# Mutating a helical minibinder against an IPExxxVDY family protein

The target was an IPExxxVDY family protein from Bacteroidota.

Target sequence: MPRTAHVLKEKTPGELHLIAIASHEADYRISWLVNSSLKIQLRKVSDHLVSVDAGAEEKSGFPCFHYSDQDALLEYYLVGNHSVKGYLLPKFKNIDYFLHIVGETHADFLKNIVSRLKTAPGIITAFEVVLTEPRLIQLFQFM

Starting binder sequence: NRRRESEEDEERLQQLLDILMDYKKQFRESGDPEERKELYKKMDAVDQEIPELMDKMMREEEEQQ

Co-folded model of the target and the binder:
Amino acid sequence: MPRTAHVLKEKTPGELHLIAIASHEADYRISWLVNSSLKIQLRKVSDHLVSVDAGAEEKSGFPCFHYSDQDALLEYYLVGNHSVKGYLLPKFKNIDYFLHIVGETHADFLKNIVSRLKTAPGIITAFEVVLTEPRLIQLFQFM
Amino acid sequence: NRRRESEEDEERLQQLLDILMDYKKQFRESGDPEERKELYKKMDAVDQEIPELMDKMMREEEEQQ
Repeated sequence: MPRTAHVLKEKTPGELHLIAIASHEADYRISWLVNSSLKIQLRKVSDHLVSVDAGAEEKSGFPCFHYSDQDALLEYYLVGNHSVKGYLLPKFKNIDYFLHIVGETHADFLKNIVSRLKTAPGIITAFEVVLTEPRLIQLFQFM
Repeated sequence: NRRRESEEDEERLQQLLDILMDYKKQFRESGDPEERKELYKKMDAVDQEIPELMDKMMREEEEQQ
């Protein structure tokens, strides 16, 4: 049985740091480019289902890729900004994917990830995005 | 005014992405070391502007909600 209730629930953080990725390449190529650049093995998983509109009854599904780095204790989630029904973050239509890395990281870890992605052929650019609104942060809660 | 400014920022972001894509294409196709050095400077300048614009747009959205 689980030992302590203190580990079962975490509040939504005050900030969420994501990496935005812009590219004109097809979605399957984006995952390949990220894998090559970061030397990871993202694999397609079930769509990320979220309610993007307040009060919406039907959830929108966004493409999702996942990789678990058991040695570093990091979980990588690459989620598409586009679905058949719209955008995860509609203000940023030109952003194709957001990369969320879960786990404890060294200082400047995300800066190093961004630097490696920016040099990949086929990625226009990548940059860190900081979300502070709880409603937006909830859109990026993966299981 | 706010709507106009927001639409201008979105258009600027698209322009910067298009410019950067074109610079990267030229960089991949160039074999001239001096041209590559110049393109790198141009790409770096655009790459610095994009996150600043993005931060501005995110702060504005949060303040309006």

All structures and binding outcomes described here were computed rather than measured.

## Leucine 17 to serine and methionine 21 to leucine

On this prediction, changing leucine 17 to serine and methionine 21 to leucine in the binder's first helix would weaken binding. Leu17 had rested against the target's Ala22 and Asn94, and Met21 against His24 and Ile124. The variant could not be placed reliably on the target. A small, polar serine probably covered the surface less well than leucine, although the two mutations' effects could not be separated.

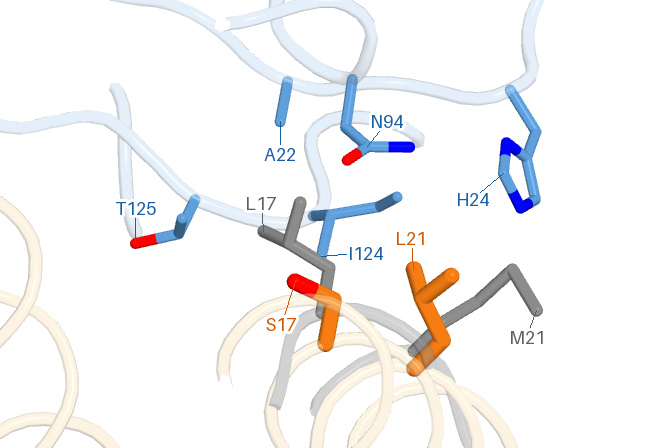
Leucine 17 to serine and methionine 21 to leucine, overlaid on the parent pose near target Ala22, His24, Asn94 and Ile124, with old side chains gray, new ones orange and target residues blue. Each close-up shows one of several predicted models, with close polar atoms joined by dashes; a bond that most other predictions lack is treated as absent in the text.

## Methionine 21 to isoleucine and glutamate 62 to asparagine

Changing methionine 21 to isoleucine and glutamate 62 to asparagine rendered the binder about as potent as the parent sequence in the prediction, and neither mutation was kept. Isoleucine preserved the nonpolar character facing target His24 and Ile124. Asparagine, in the second helix, could in principle still hydrogen-bond to target Thr132, as Glu62 had. The pose was too uncertain to show whether these contacts survived.

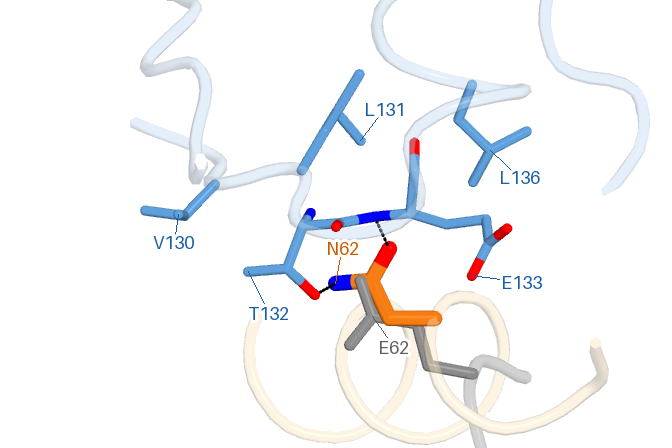
Glutamate 62 to asparagine, with target residues Val130 to Glu133 and Leu136.

## Aspartate 47 to asparagine

With aspartate 47 changed to asparagine, the binder was predicted to roughly match the parent sequence, which was retained. Both side chains lay against target Lys118 and hydrogen-bonded to Thr125, while the binder's Lys24 gained a hydrogen bond to the backbone of target Ala120. Size and hydrogen bonding therefore seemed to matter more than charge at this second-helix position.

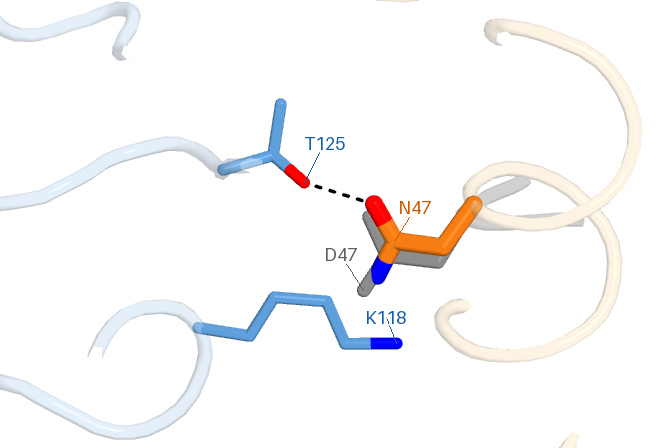
Aspartate 47 to asparagine, beside target Lys118 and Thr125.

## Glutamine 65 to asparagine

Glutamine 65 to asparagine amounted to a neutral change in predicted binding and was set aside. This residue, at the tip of the binder's tail, had only grazed target Glu133, so shortening it presumably cost little. The variant's placement was uncertain.

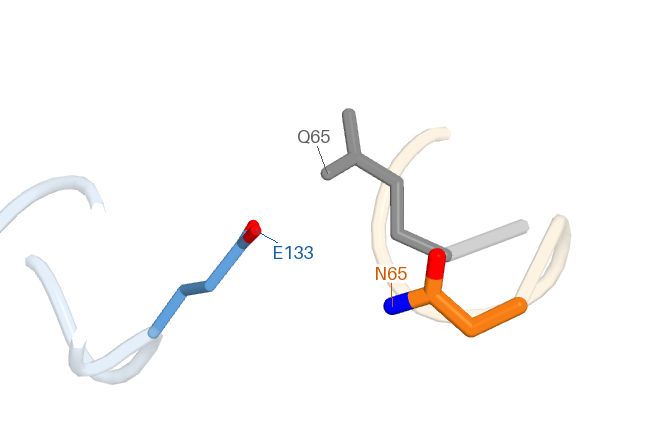
Glutamine 65 to asparagine, near target Glu133.

## Leucine 20 to tyrosine

Mutating leucine 20 to tyrosine kept the binder's predicted affinity about level, and leucine stayed. From the first helix, Leu20 lay across Ile124 and Thr125 on a target strand. An aromatic ring might have covered the same surface, but no dependable pose was available to confirm it.

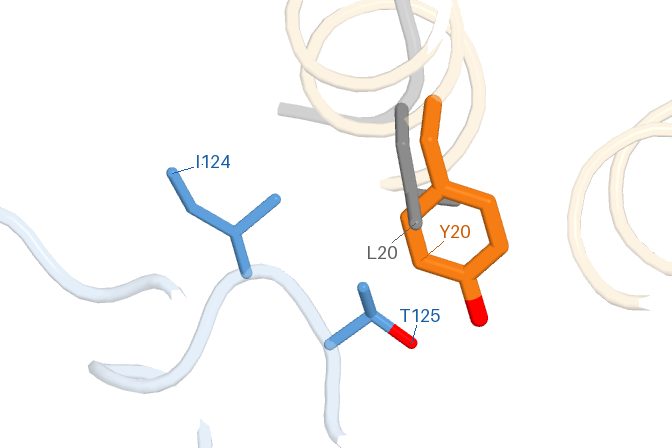
Leucine 20 to tyrosine, facing target Ile124 and Thr125.

## Lysine 24 to arginine and methionine 57 to valine

On this prediction, changing lysine 24 to arginine and methionine 57 to valine would make binding weaker. The binder's Lys24 had hydrogen-bonded to the backbone of target Lys118, Ile123 and Ile124, and Met57, in the second helix, had leaned on target Lys91 and Phe92. Arginine's broad, flat tip may have fitted poorly among the carbonyl oxygens, or valine may have been too short. With paired mutations and an unresolved pose, both explanations remained open.

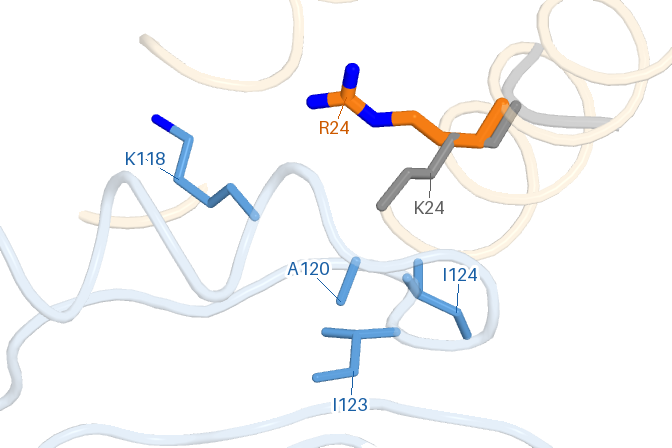
Lysine 24 to arginine, superimposed on the parent pose beside target Lys118, Ala120, Ile123 and Ile124.

## Serine 6 to aspartate and glutamate 61 to methionine

Changing serine 6 to aspartate and glutamate 61 to methionine rendered the binder more potent in the prediction, and this variant became the parent sequence. Early in the first helix, Ser6's hydrogen bond to target Lys91 became a salt bridge. Late in the second, where Glu61 had touched only Lys91, methionine also reached target Leu89, Phe92 and Leu136, a hydrophobic patch suited to a flexible nonpolar chain.

Elsewhere, the binder's Glu10 paired with target Lys93, Met58 reached Val129 and Glu62 reached Leu131, although Lys24 no longer lay against Ile124. Both mutations made chemical sense, and the gain could not be assigned to either alone.

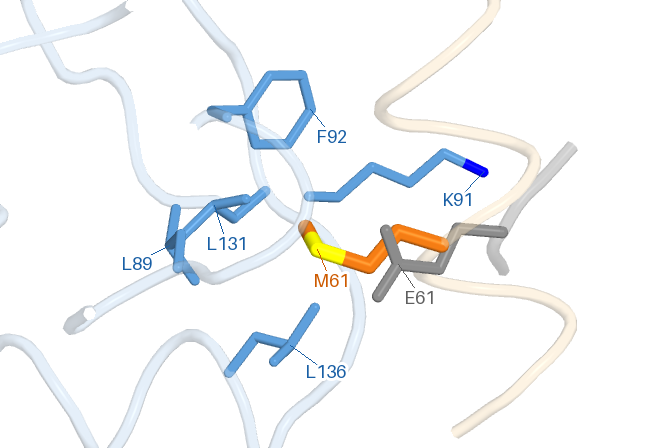
Glutamate 61 to methionine, among target Leu89, Lys91, Phe92, Leu131 and Leu136.

## Glutamate 62 to lysine

With glutamate 62 changed to lysine, the binder was predicted to underperform the parent sequence. Glu62 had nestled against target Leu131, Thr132 and Glu133, hydrogen-bonding to the Thr132 side chain and to the backbone of Thr132 and Glu133. Lysine merely touched Glu133, and the binder's Met57 and Gln65 lost contact with target Lys91 and Glu133, respectively. Backbone NH groups need an acceptor, which lysine's side chain lacks, and this probably outweighed any attraction to Glu133.

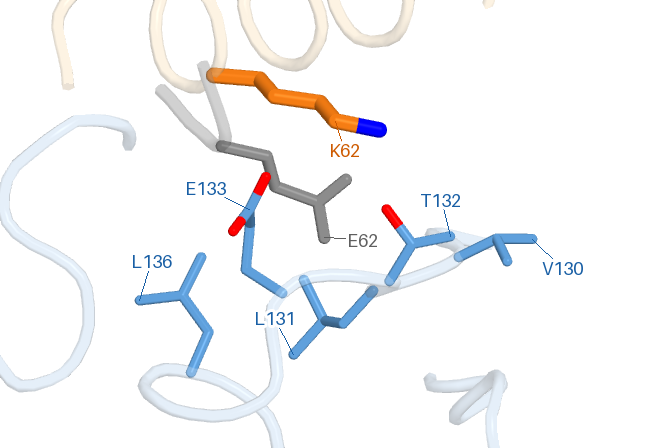
Glutamate 62 to lysine, alongside target Leu131, Thr132, Glu133 and Leu136.

## Glutamine 14 to glutamate and glutamate 62 to arginine

Glutamine 14 to glutamate, together with glutamate 62 to arginine, was a setback for predicted binding. In the first helix, Glu14 kept glutamine's hydrogen bond to target Asn94 but lost the close packing. Arg62 retained only a hydrogen bond to target Thr132, while the binder's Met58 and Met61 parted from Val129 and Phe92, respectively. The loss of backbone bonds echoed the lysine variant, though Glu14 may also have contributed.

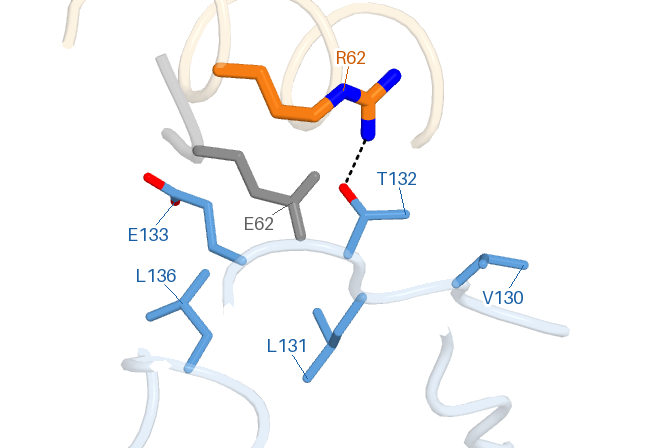
Glutamate 62 to arginine, next to target Leu131, Thr132, Glu133 and Leu136.

## Glutamate 10 to glutamine

Mutating glutamate 10 to glutamine raised the binder's predicted affinity, and the mutation was carried forward. This first-helix residue exchanged a salt bridge with target Lys93 for a hydrogen bond to the backbone of Lys91. Exposed salt bridges often contribute little, and an amide holding the loop's main chain may have located the helix more precisely.

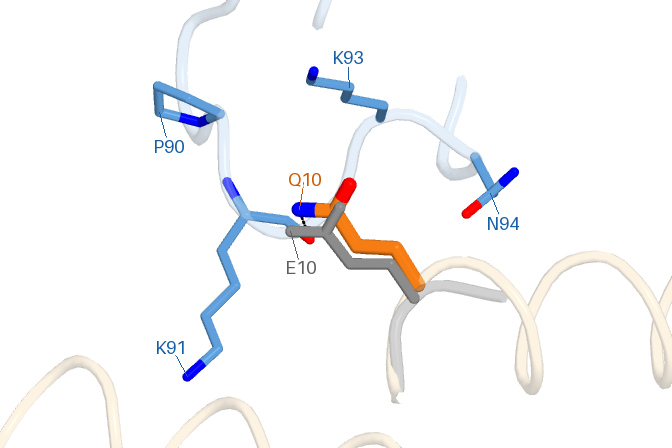
Glutamate 10 to glutamine, beside target Pro90, Lys91, Lys93 and Asn94.

## Leucine 17 to histidine and methionine 61 to glutamate

On this prediction, changing leucine 17 to histidine and methionine 61 to glutamate would make binding far weaker. No trustworthy pose emerged. Histidine put a polar ring where leucine had met target Ala22 and Asn94, and glutamate returned a charge to the position facing Leu89, Phe92 and Leu136. Each helix thus lost a nonpolar contact residue, and either loss could have been responsible.

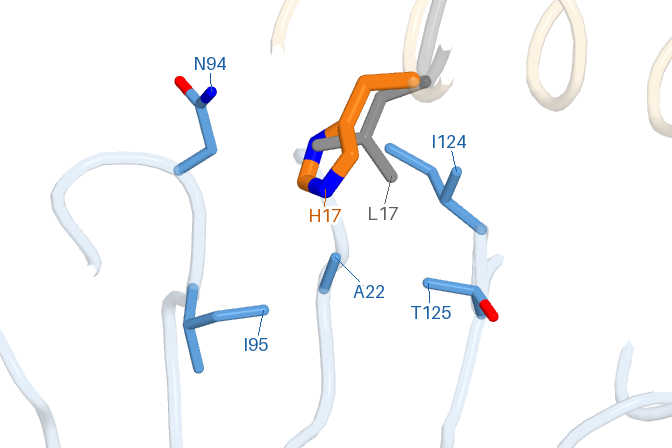
Leucine 17 to histidine, near target Ala22, Asn94, Ile95 and Ile124.

## Leucine 17 to alanine

Leucine 17 to alanine rendered the binder far less potent in the prediction, and its position on the target became uncertain. Alanine is nonpolar and favors helices, so the likely problem was the missing bulk against target Ala22 and Asn94. Together with the variants containing serine and histidine, this suggested that position 17 needed both leucine's size and its hydrophobicity.

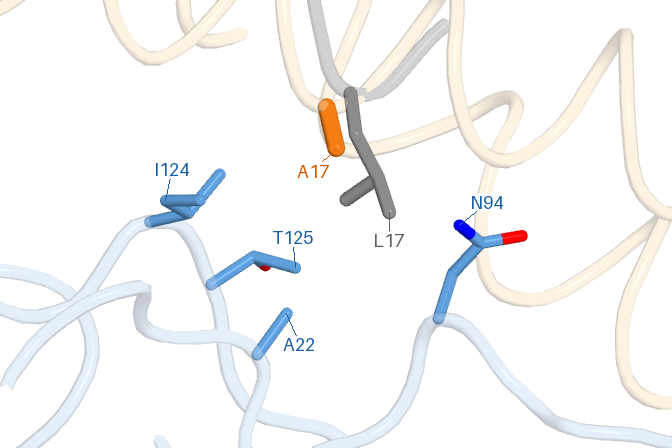
Leucine 17 to alanine, opposite target Ala22, Asn94, Ile124 and Thr125.

## Aspartate 6 to glutamine

With aspartate 6 changed to glutamine, the binder was predicted to fall far short of the parent sequence. The neutral amide could not reproduce the salt bridge with target Lys91, which pointed to an important role for the charge, although the variant's pose was unreliable.

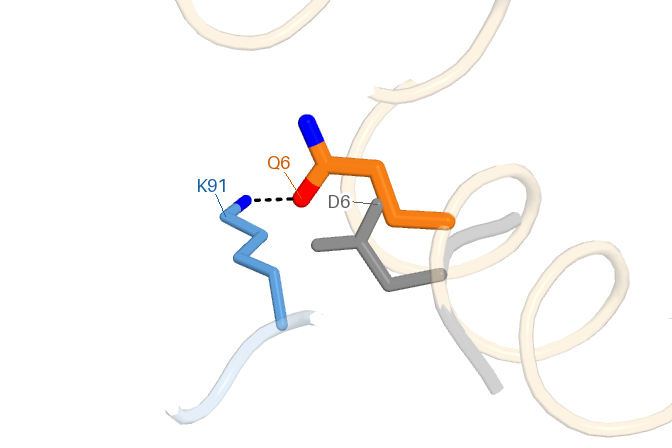
Aspartate 6 to glutamine, near target Lys91.

## Aspartate 6 to tryptophan

Aspartate 6 to tryptophan was a large setback for predicted binding. The ring lay against target Lys91 but offered it no countercharge. The binder also lost salt bridges from Asp47 to target Lys118 and from Glu60 to Lys91, along with Glu62's hydrogen bond to the Glu133 backbone. Added surface apparently could not replace an ion pair that helped seat the whole binder.

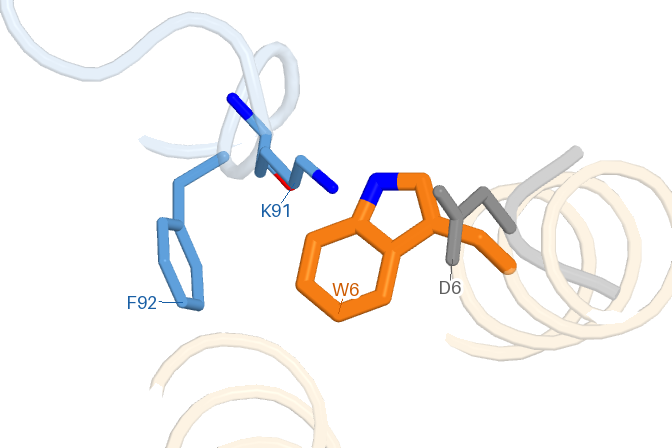
Aspartate 6 to tryptophan, with target Lys91 and Phe92.

## Methionine 58 to valine

Mutating methionine 58 to valine increased the binder's predicted affinity, and this variant became the parent sequence. From the second helix, Met58 had touched target Phe92, Val129 and Leu131, whereas valine met only Phe92. The binder's Asp6 drew against target Lys91, and Pro51 left Phe127. A compact side chain may have let the helix settle more comfortably, but the contacts alone did not explain the gain.

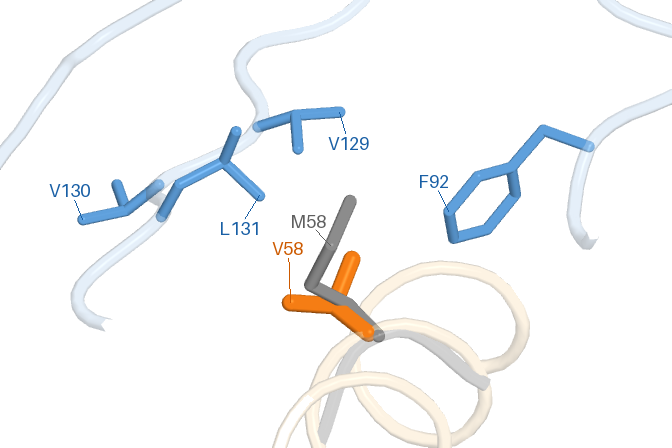
Methionine 58 to valine, facing target Phe92, Val129, Val130 and Leu131.

## Methionine 21 to tyrosine and methionine 54 to alanine

On this prediction, changing methionine 21 to tyrosine and methionine 54 to alanine would strengthen binding, and both mutations were kept. Tyr21 presented a broad ring to the same target residues, His24 and Ile124. In the second helix, Ala54 still met target Phe92 and Phe127 but no longer reached Ile95.

The binder's Met61 and Gln64 gained hydrogen bonds from their backbones to target Arg135, while Met61 left Phe92 and Gln65 left Glu133 and Leu136. This suggested a small shift of the second helix, but neither mutation's share of the gain was isolated.

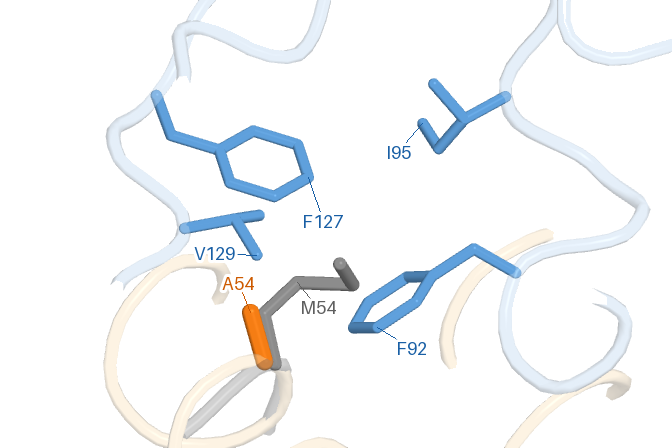
Methionine 54 to alanine, opposite target Phe92, Ile95, Phe127 and Val129.

## What the predictions favor

The best design carried Asp6, Gln10, Tyr21, Ala54, Val58 and Met61. It was predicted to bind far better than the starting sequence, with a confidently modelled interface.

Best binder sequence: NRRREDEEDQERLQQLLDILYDYKKQFRESGDPEERKELYKKMDAVDQEIPELADKMVREMEEQQ

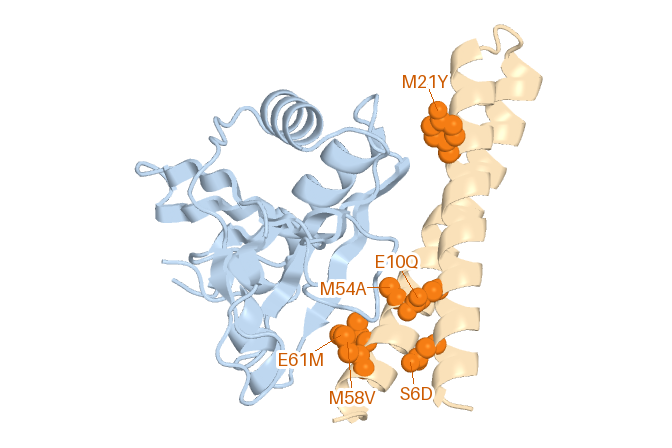
The final complex, with the target pale blue, the binder pale orange and side chains that differ from the start as orange spheres.

The predictions favored a binder that held the target's Lys91 loop with both helices. The first supplied a negative charge at position 6 and a neutral amide at 10 for the loop's backbone. It also needed a leucine-sized hydrophobe at 17, while Leu20, Tyr21 and Lys24 gathered around target Ile124.

On the second helix, the favored design placed compact nonpolar residues at 54 and 58 against target Phe92, methionine at 61 toward Leu89 and Leu136, and glutamate at 62 to accept hydrogen bonds from Thr132 and Glu133. The support for Tyr21, Ala54 and Met61 came only from paired mutations. Positions 20, 47 and 65 appeared to tolerate the substitutions tried.

The predictions argued against removing the charge at position 6, shrinking position 17 or making it polar, and placing a positive charge at 62.